Fitting a nanobody to a charged surface of DNA ligase

Charged side chains are well served by water, and a binder that covers them must compensate for the water it displaces. This site on an ATP-dependent DNA ligase from Pseudomonadota posed that problem across loops, strands and a helical position where acidic, basic and nonpolar residues lay side by side. All structures and outcomes described here were predicted by a model, and none was measured.

Target sequence: MKIKCIQSESFAIVGYEPSAIALGGIGRLLLAARKGDGLVYVGGVGTGFTQATGTALRKQMDKLIIDKPSLAMPLRKKGYRWIKPQLIAEIALRGWTDDGKLRHASYKGLRHDADEASVYRLR

Starting nanobody: QVQLQESGGGLVQPGGSLRLSCAASGSIYDVIRKGWYRQTPGNQRELVATINGLDSTYYADSLKGRFTISRENAENTVYLQMNSLKPEDTAIYYCKYLSFTEDAKWKQYWGQGTQVTVSS

Folding the sequences together gives this model.
């Protein structure tokens, strides 16, 4: 079996799950890739934040809250907070699961130099 | 169909200034980002500046301090103030709006482009 290399790719932030431990923090970021002209959920990332970076990102996301997910296929889960997909995250990953979710993903930071064309495109 | 139209381009000497404007011909709902891009012959369009619905701005590193993006919500307009222009700023400048529609799709709106030429 082949060893998967670490990749660095960009994804749209479509929501988050609050931290159960740190008030005003992030438990998981919810990420989407492009498919056609829509966004498809590709999983969450729960690592790669400091307390400071997580809190700062949470403050930005809390200004973008929306009622329905910005996803081509509806996704419902208790505890998720959905946001307008204005923020692009750089993510380290070691490939994809069989059901199309990020494997071993870690948050690297926001892409301030990027637009939506930089968001990873699924086939 | 809603169209974007740039204005304010033209010929200017090095060190000069121009203000680009971009206006939509109708309503575009759920706009999440507006931006300016530029393109020289034989190259891909490059990002110049963006502004989002929270008035958070971004500029390409080489342009910092010389260009300012701003928007007018009441008139659905975006501007690019370009100061201290250099010959390497010569390009076609395009505005772009990004919306996210009710059926969960990104939709891009591009202007036709306006020529900016910096030459003595």
């Amino acid at each position: 079996m082949k060893i998967k290399c670490i990749q660095s790719e960009s994804f749209a932030i479509v929501g988050y799950e609050p931290s159960a431990i740190a008030l005003g923090g992030i438990g998981r970021l919810l990420l989407a890739a492009r498919k056609g002209d829509g966004l498809v959920y590709v999983g969450g990332v729960g690592t790669g934040f400091t307390q400071a970076t997580g809190t700062a990102l949470r403050k930005q996301m809390d200004k973008l809250i929306i009622d329905k997910p910005s996803l081509a296929m509806p996704l419902r889960k208790k505890g998720y907070r959905w946001i307008k997909p204005q923020l692009i995250a750089e993510i380290a990953l070691r490939g994809w699961t069989d059901d199309g979710k990020l494997r071993h993903a870690s948050y690297k930071g926001l892409r301030h130099d990027a637009d939506e064309a930089s968001v990873y495109r699924l086939r | 169909q809603v169209q974007l139209q740039e204005s304010g381009g033209g010929l200017v000497q090095p060190g000069g200034s121009l203000r680009l404007s971009c206006a939509a011909s109708g309503s575009i709902y759920d706009v999440i980002r507006k931006g300016w891009y530029r393109q020289t012959p034989g190259n891909q369009r490059e990002l110049v500046a963006t502004i989002n619905g929270l008035d958070s701005t971004y500029y390409a590193d080489s342009l910092k301090g010389r260009f300012t993006i701003s928007r007018e919500n009441a008139e659905n307009t975006v501007y690019l103030q370009m100061n201290s222009l250099k010959p390497e700023d010569t390009a076609i400048y395009y505005c772009k709006y990004l919306s996210f529609t009710e059926d969960a799709k990104w939709k891009q709106y591009w202007g036709q482009g306006t020529q900016v030429t910096v030459s003595s």

Residues are numbered sequentially along each chain, without an antibody scheme. Each step made one or more swaps in the binder and was compared with the incumbent, the best design up to that point. Swaps were carried forward only where stated.

1. A104→S added a hydroxyl to a CDR3 residue that rested against target L71. The prediction was essentially unchanged, and alanine stayed. Serine only grazed the nearby target loops, apparently finding no firm partner.

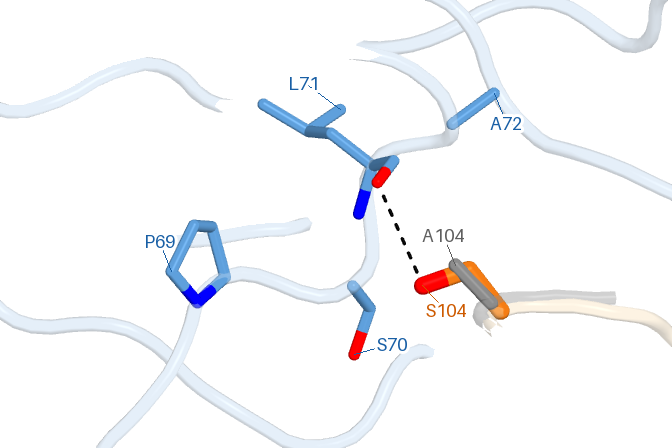
A104→S near target P69, S70 and L71, with the old side chain gray, the new one orange and target residues blue. In every panel, a dashed line is a polar contact in that particular model; the description keeps to bonds found in a majority of the models.

2. I32→Y, R33→S and W106→E came together. In CDR1, I32 had touched target Q86, while R33 hydrogen-bonded to its backbone and paired with target E116. In CDR3, W106 had lain among target A12, R34, L39, E116 and V119. The variant came out behind in the prediction and could not be placed reliably. Losing tryptophan's broad packing was a plausible cause, though not an isolated one.

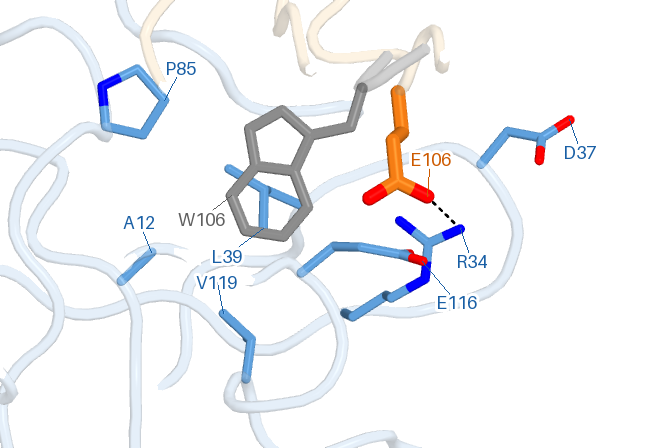
W106→E among target A12, R34, L39, E116 and V119.

3. Y58→I, F100→D and Q108→N replaced a CDR2 tyrosine against target H112 and D113, a CDR3 phenylalanine against target L39, S70 and P85, and a CDR3 glutamine hydrogen-bonded to target E116. A weaker binder was expected. No dependable structure emerged, perhaps because both aromatic rings were gone.

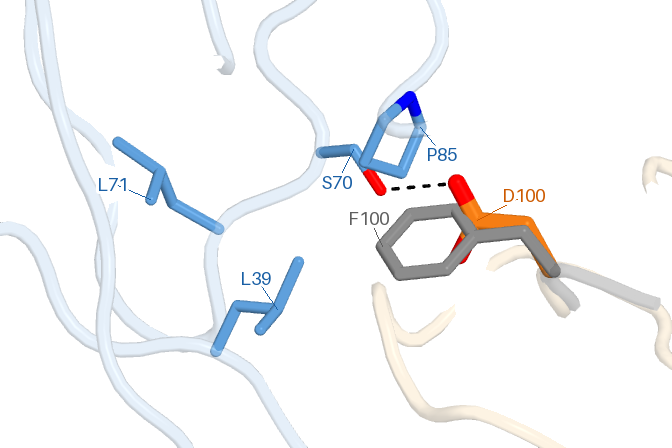
F100→D beside target L39, S70 and P85.

4. A104→K and Q108→R put positive charges where the binder had met target L71 and E116, respectively. This design came out ahead in the prediction and became the incumbent. K104 touched target S70 and hydrogen-bonded to the backbone of P69, while R108 formed salt bridges with target D37 and E116. Longer reach and complementary charge probably helped, but the two contributions were not separated.

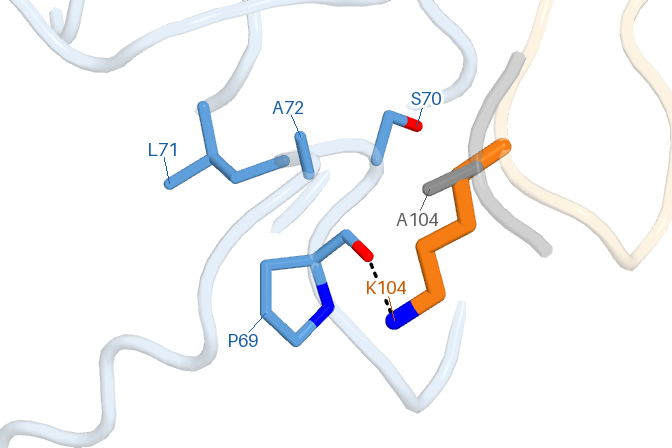
A104→K beside target P69, S70 and L71.

5. I32→T and Y58→I shrank side chains that had rested on target Q86 and on target H112 and D113, respectively. The prediction put the pair behind. Both kept their partners, but binder R33 lost its hold on target A114 and D115, and binder N52 left target Q86. The cost may therefore have been partly indirect.

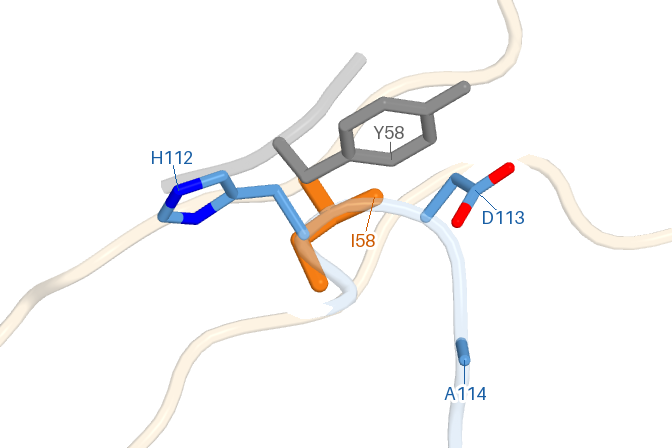
Y58→I beside target H112 and D113.

6. K104→S and K105→T removed CDR3 lysines, the first contacting target P69 and S70 and the second target D37. The result was expected to bind more weakly. S104 hydrogen-bonded to the backbone of target L71 and T105 still touched D37, which seemingly did not repay the lost length or charge.

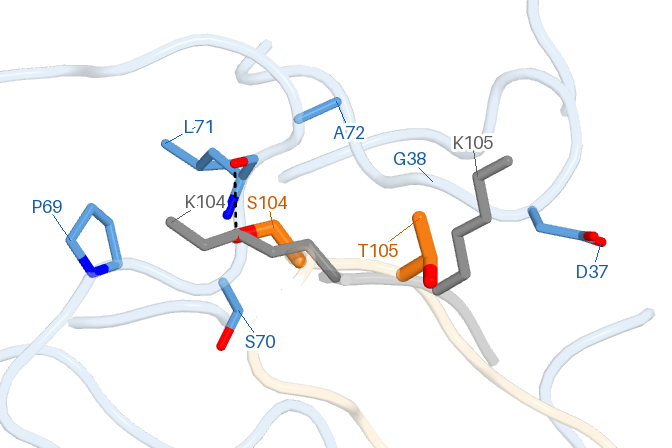
K104→S and K105→T near target D37, P69, S70 and L71.

7. K104→A and R108→A cut back the lysine at target P69 and S70 and the arginine bridging target D37 and E116. This variant fell behind in the prediction. Neither alanine made more than glancing contact, supporting the inference that at least one of the long basic side chains mattered.

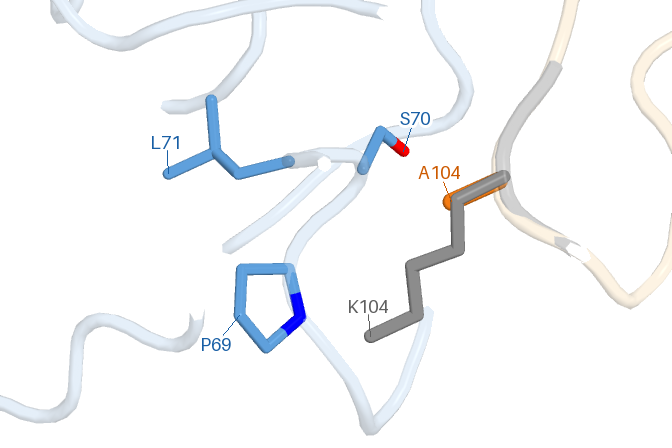
K104→A near target P69, S70 and L71.

8. L98→I moved the branch point of a CDR3 side chain lying against target E116. The designs were about level in the prediction, so leucine remained. Isoleucine made the same contact, suggesting that either shape fitted.

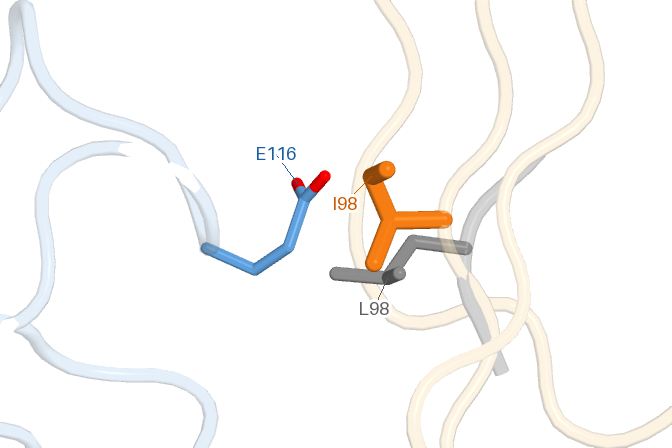
L98→I beside target E116.

9. R33→E, L98→M and R108→N altered an arginine at target A114 and D115, the leucine on target E116, and the arginine paired with target D37 and E116. A far weaker binder was expected, and its position was unresolved. Removing two positive charges while adding a negative one probably clashed with this acidic patch.

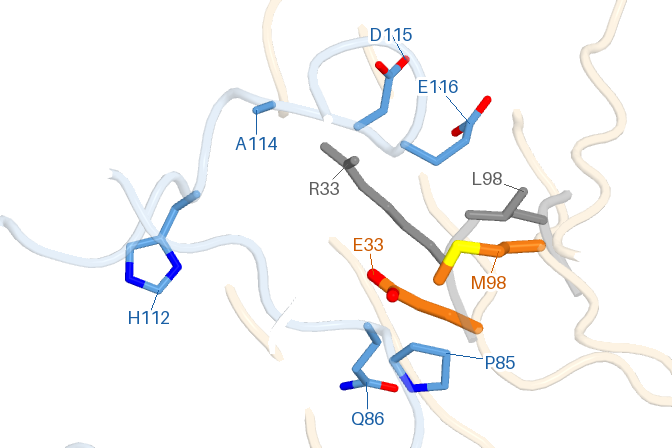
R33→E and L98→M near target A114, D115 and E116.

10. F100→D, now alone, exchanged the ring against target L39, S70 and P85 for a carboxylate. It came out far behind in the prediction, with no trustworthy placement. A short, charged side chain was presumably costly to bury against leucine and proline.

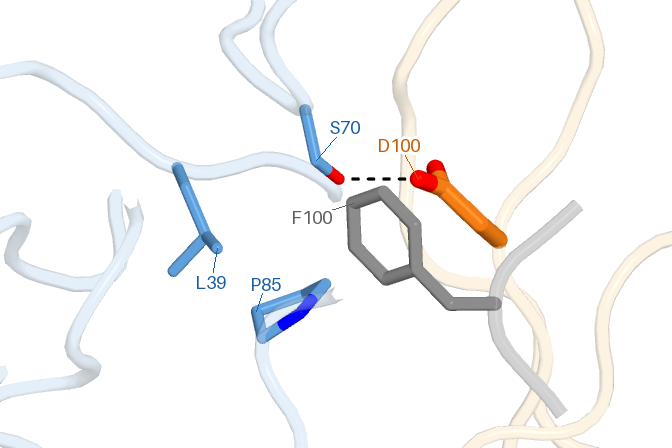
F100→D with target L39, S70 and P85.

11. L54→N and F100→T changed a CDR2 leucine on target K63 and L64 and the phenylalanine on target L39, S70 and P85. Predicted binding weakened. N54 merely brushed the target, and T100 kept only P85. Reduced nonpolar packing was a likely cause, and binder R108 also ended up near the like charge of target R34.

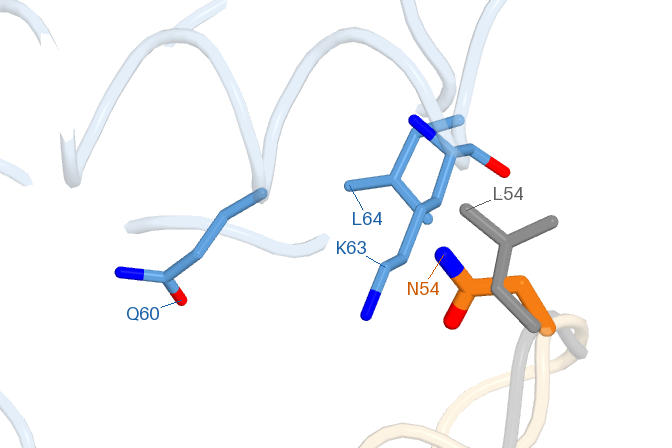
L54→N near target Q60, K63 and L64, with the old binder laid onto the new pose.

12. L54→P and F100→N replaced the same residues, again at target K63 and L64 and around target P85. The incumbent stayed ahead in the prediction. P54 had no lasting contact, and N100 hydrogen-bonded to target S70. New polar contacts, here and in CDR1, apparently failed to offset the lost packing and binder K104's release from target P69 and S70.

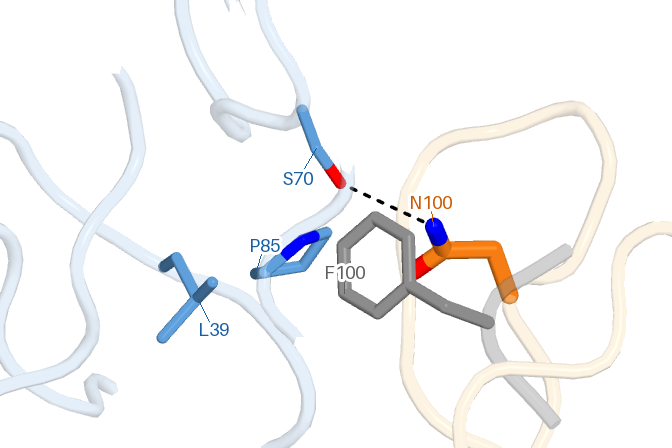
F100→N beside target L39, S70 and P85.

13. Y58→E substituted an acid for the ring on target H112 and D113. It was expected to be a weaker binder. Although E58 touched and hydrogen-bonded to H112, it offered less packing surface and may have been repelled by D113.

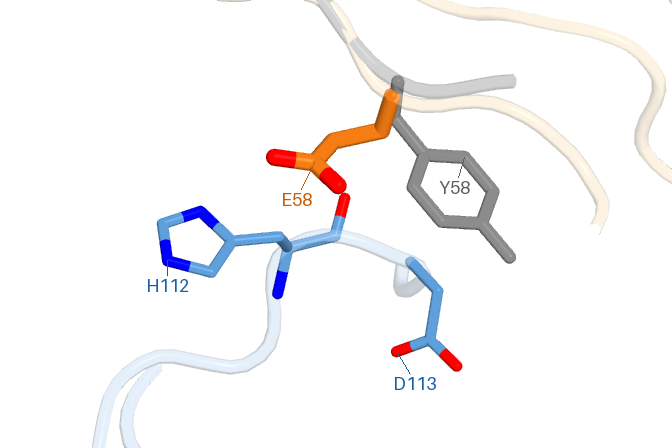
Y58→E beside target H112 and D113.

14. N52→L made a CDR2 residue against target Q86 nonpolar. The swap came out ahead in the prediction and was kept. L52 still touched Q86, while binder I32 and R33 gained hydrogen bonds to that residue and I32 reached target P85. Leucine may have seated CDR1 better, despite some packing lost elsewhere.

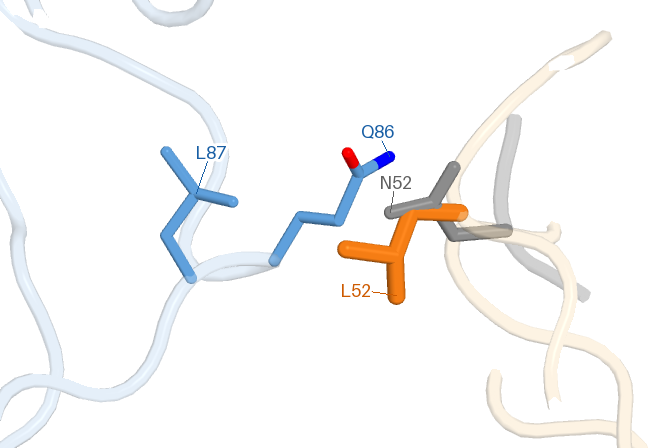
N52→L beside target Q86 and L87.

15. K96→T removed a CDR3 lysine that formed salt bridges with target D115 and E116. The design dropped behind in the prediction. Threonine found no stable partner, and binder R108 lost its bridge to target D37. The acidic pair appeared to need a positive charge within reach.

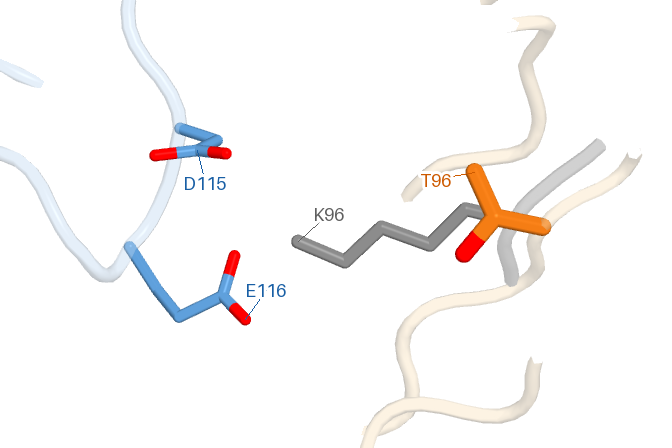
K96→T near target D115 and E116.

16. E102→R reversed the charge of a CDR3 residue with no persistent target contact. Expected to be a stronger binder, this became the incumbent. R102 also stayed free, but binder D30 gained a salt bridge with target K84, and binder W106 a hydrogen bond to the backbone of target P85. Direct contacts did not explain the gain, which may have reflected overall charge or loop shape.

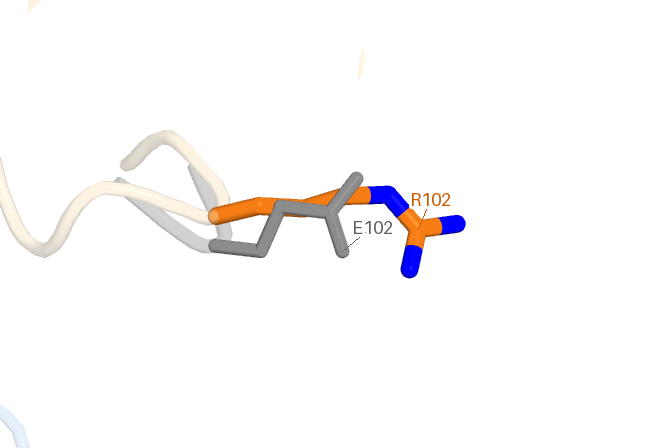
E102→R, with no target residue close enough to be drawn.

17. K34→S, F100→L and K104→R changed a CDR1 lysine without a regular target partner, the ring on target L39, S70 and P85, and the lysine on target S70. The prediction placed the trio ahead, and all were retained. S34 remained out of contact, and L100 lay against target K84 and P85. R104 touched target K68 and S70 and hydrogen-bonded with P69 and S70. Leucine plausibly preserved nonpolar packing while arginine engaged more of the loop, but no single swap could be credited.

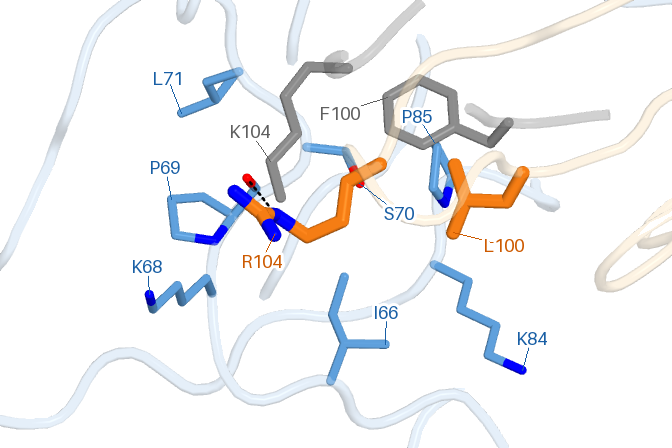
K104→R and F100→L near target K68, P69, S70, K84 and P85.

18. I32→Y, Y58→R and R108→M replaced residues contacting target Q86, H112 and E116, respectively. This combination came out far behind in the prediction and yielded no reliable complex. Crowding at Q86, loss of the ring on H112 and loss of the E116 salt bridge were all possible causes.

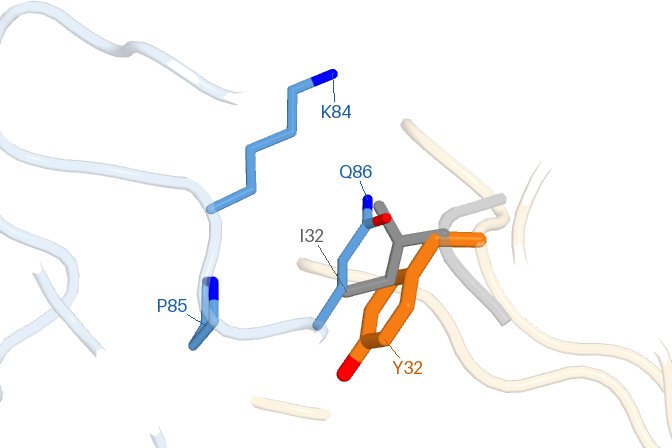
I32→Y near target K84, P85 and Q86.

The best design overall emerged from step 17 and carried K34→S, N52→L, F100→L, E102→R, A104→R and Q108→R. It was expected to be a far stronger binder than the starting nanobody, and its interface was predicted with confidence.

Final sequence: QVQLQESGGGLVQPGGSLRLSCAASGSIYDVIRSGWYRQTPGNQRELVATILGLDSTYYADSLKGRFTISRENAENTVYLQMNSLKPEDTAIYYCKYLSLTRDRKWKRYWGQGTQVTVSS

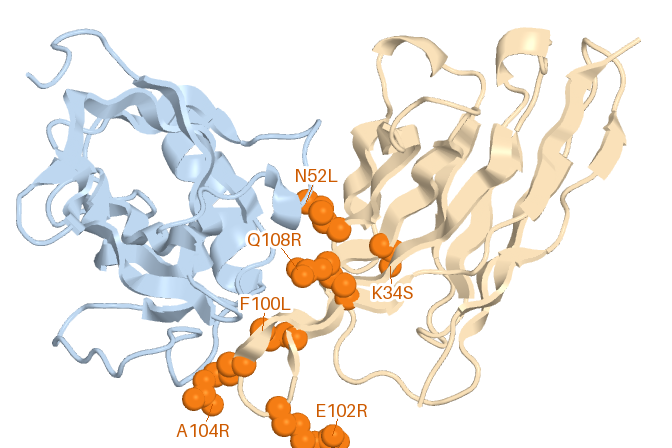
The final complex, with the target pale blue, the binder pale orange and side chains that differ from the start as orange spheres.

The predictions favored positive charge facing target D115 and E116, supplied by binder K96 and R108, with the clearest evidence for K96. They also favored nonpolar side chains at binder position 52, against target Q86, and at position 100, where phenylalanine or leucine covered target P85. A long basic residue at binder 104 appeared to suit the target loop around P69 and S70, though it was only tested alongside other swaps, and arginine was preferred to glutamate at binder 102.

The modelled interface further relied on binder Y58 against target H112, binder I32 and R33 at target Q86, and the broad aromatic packing of binder W106, although the last three were never varied alone. Either leucine or isoleucine served at binder 98. The predictions argued against acids at binder 58 and 100 and against losing the lysine at 96. Less directly, they disfavored small polar residues at 100 and removing the other basic side chains that reached the target.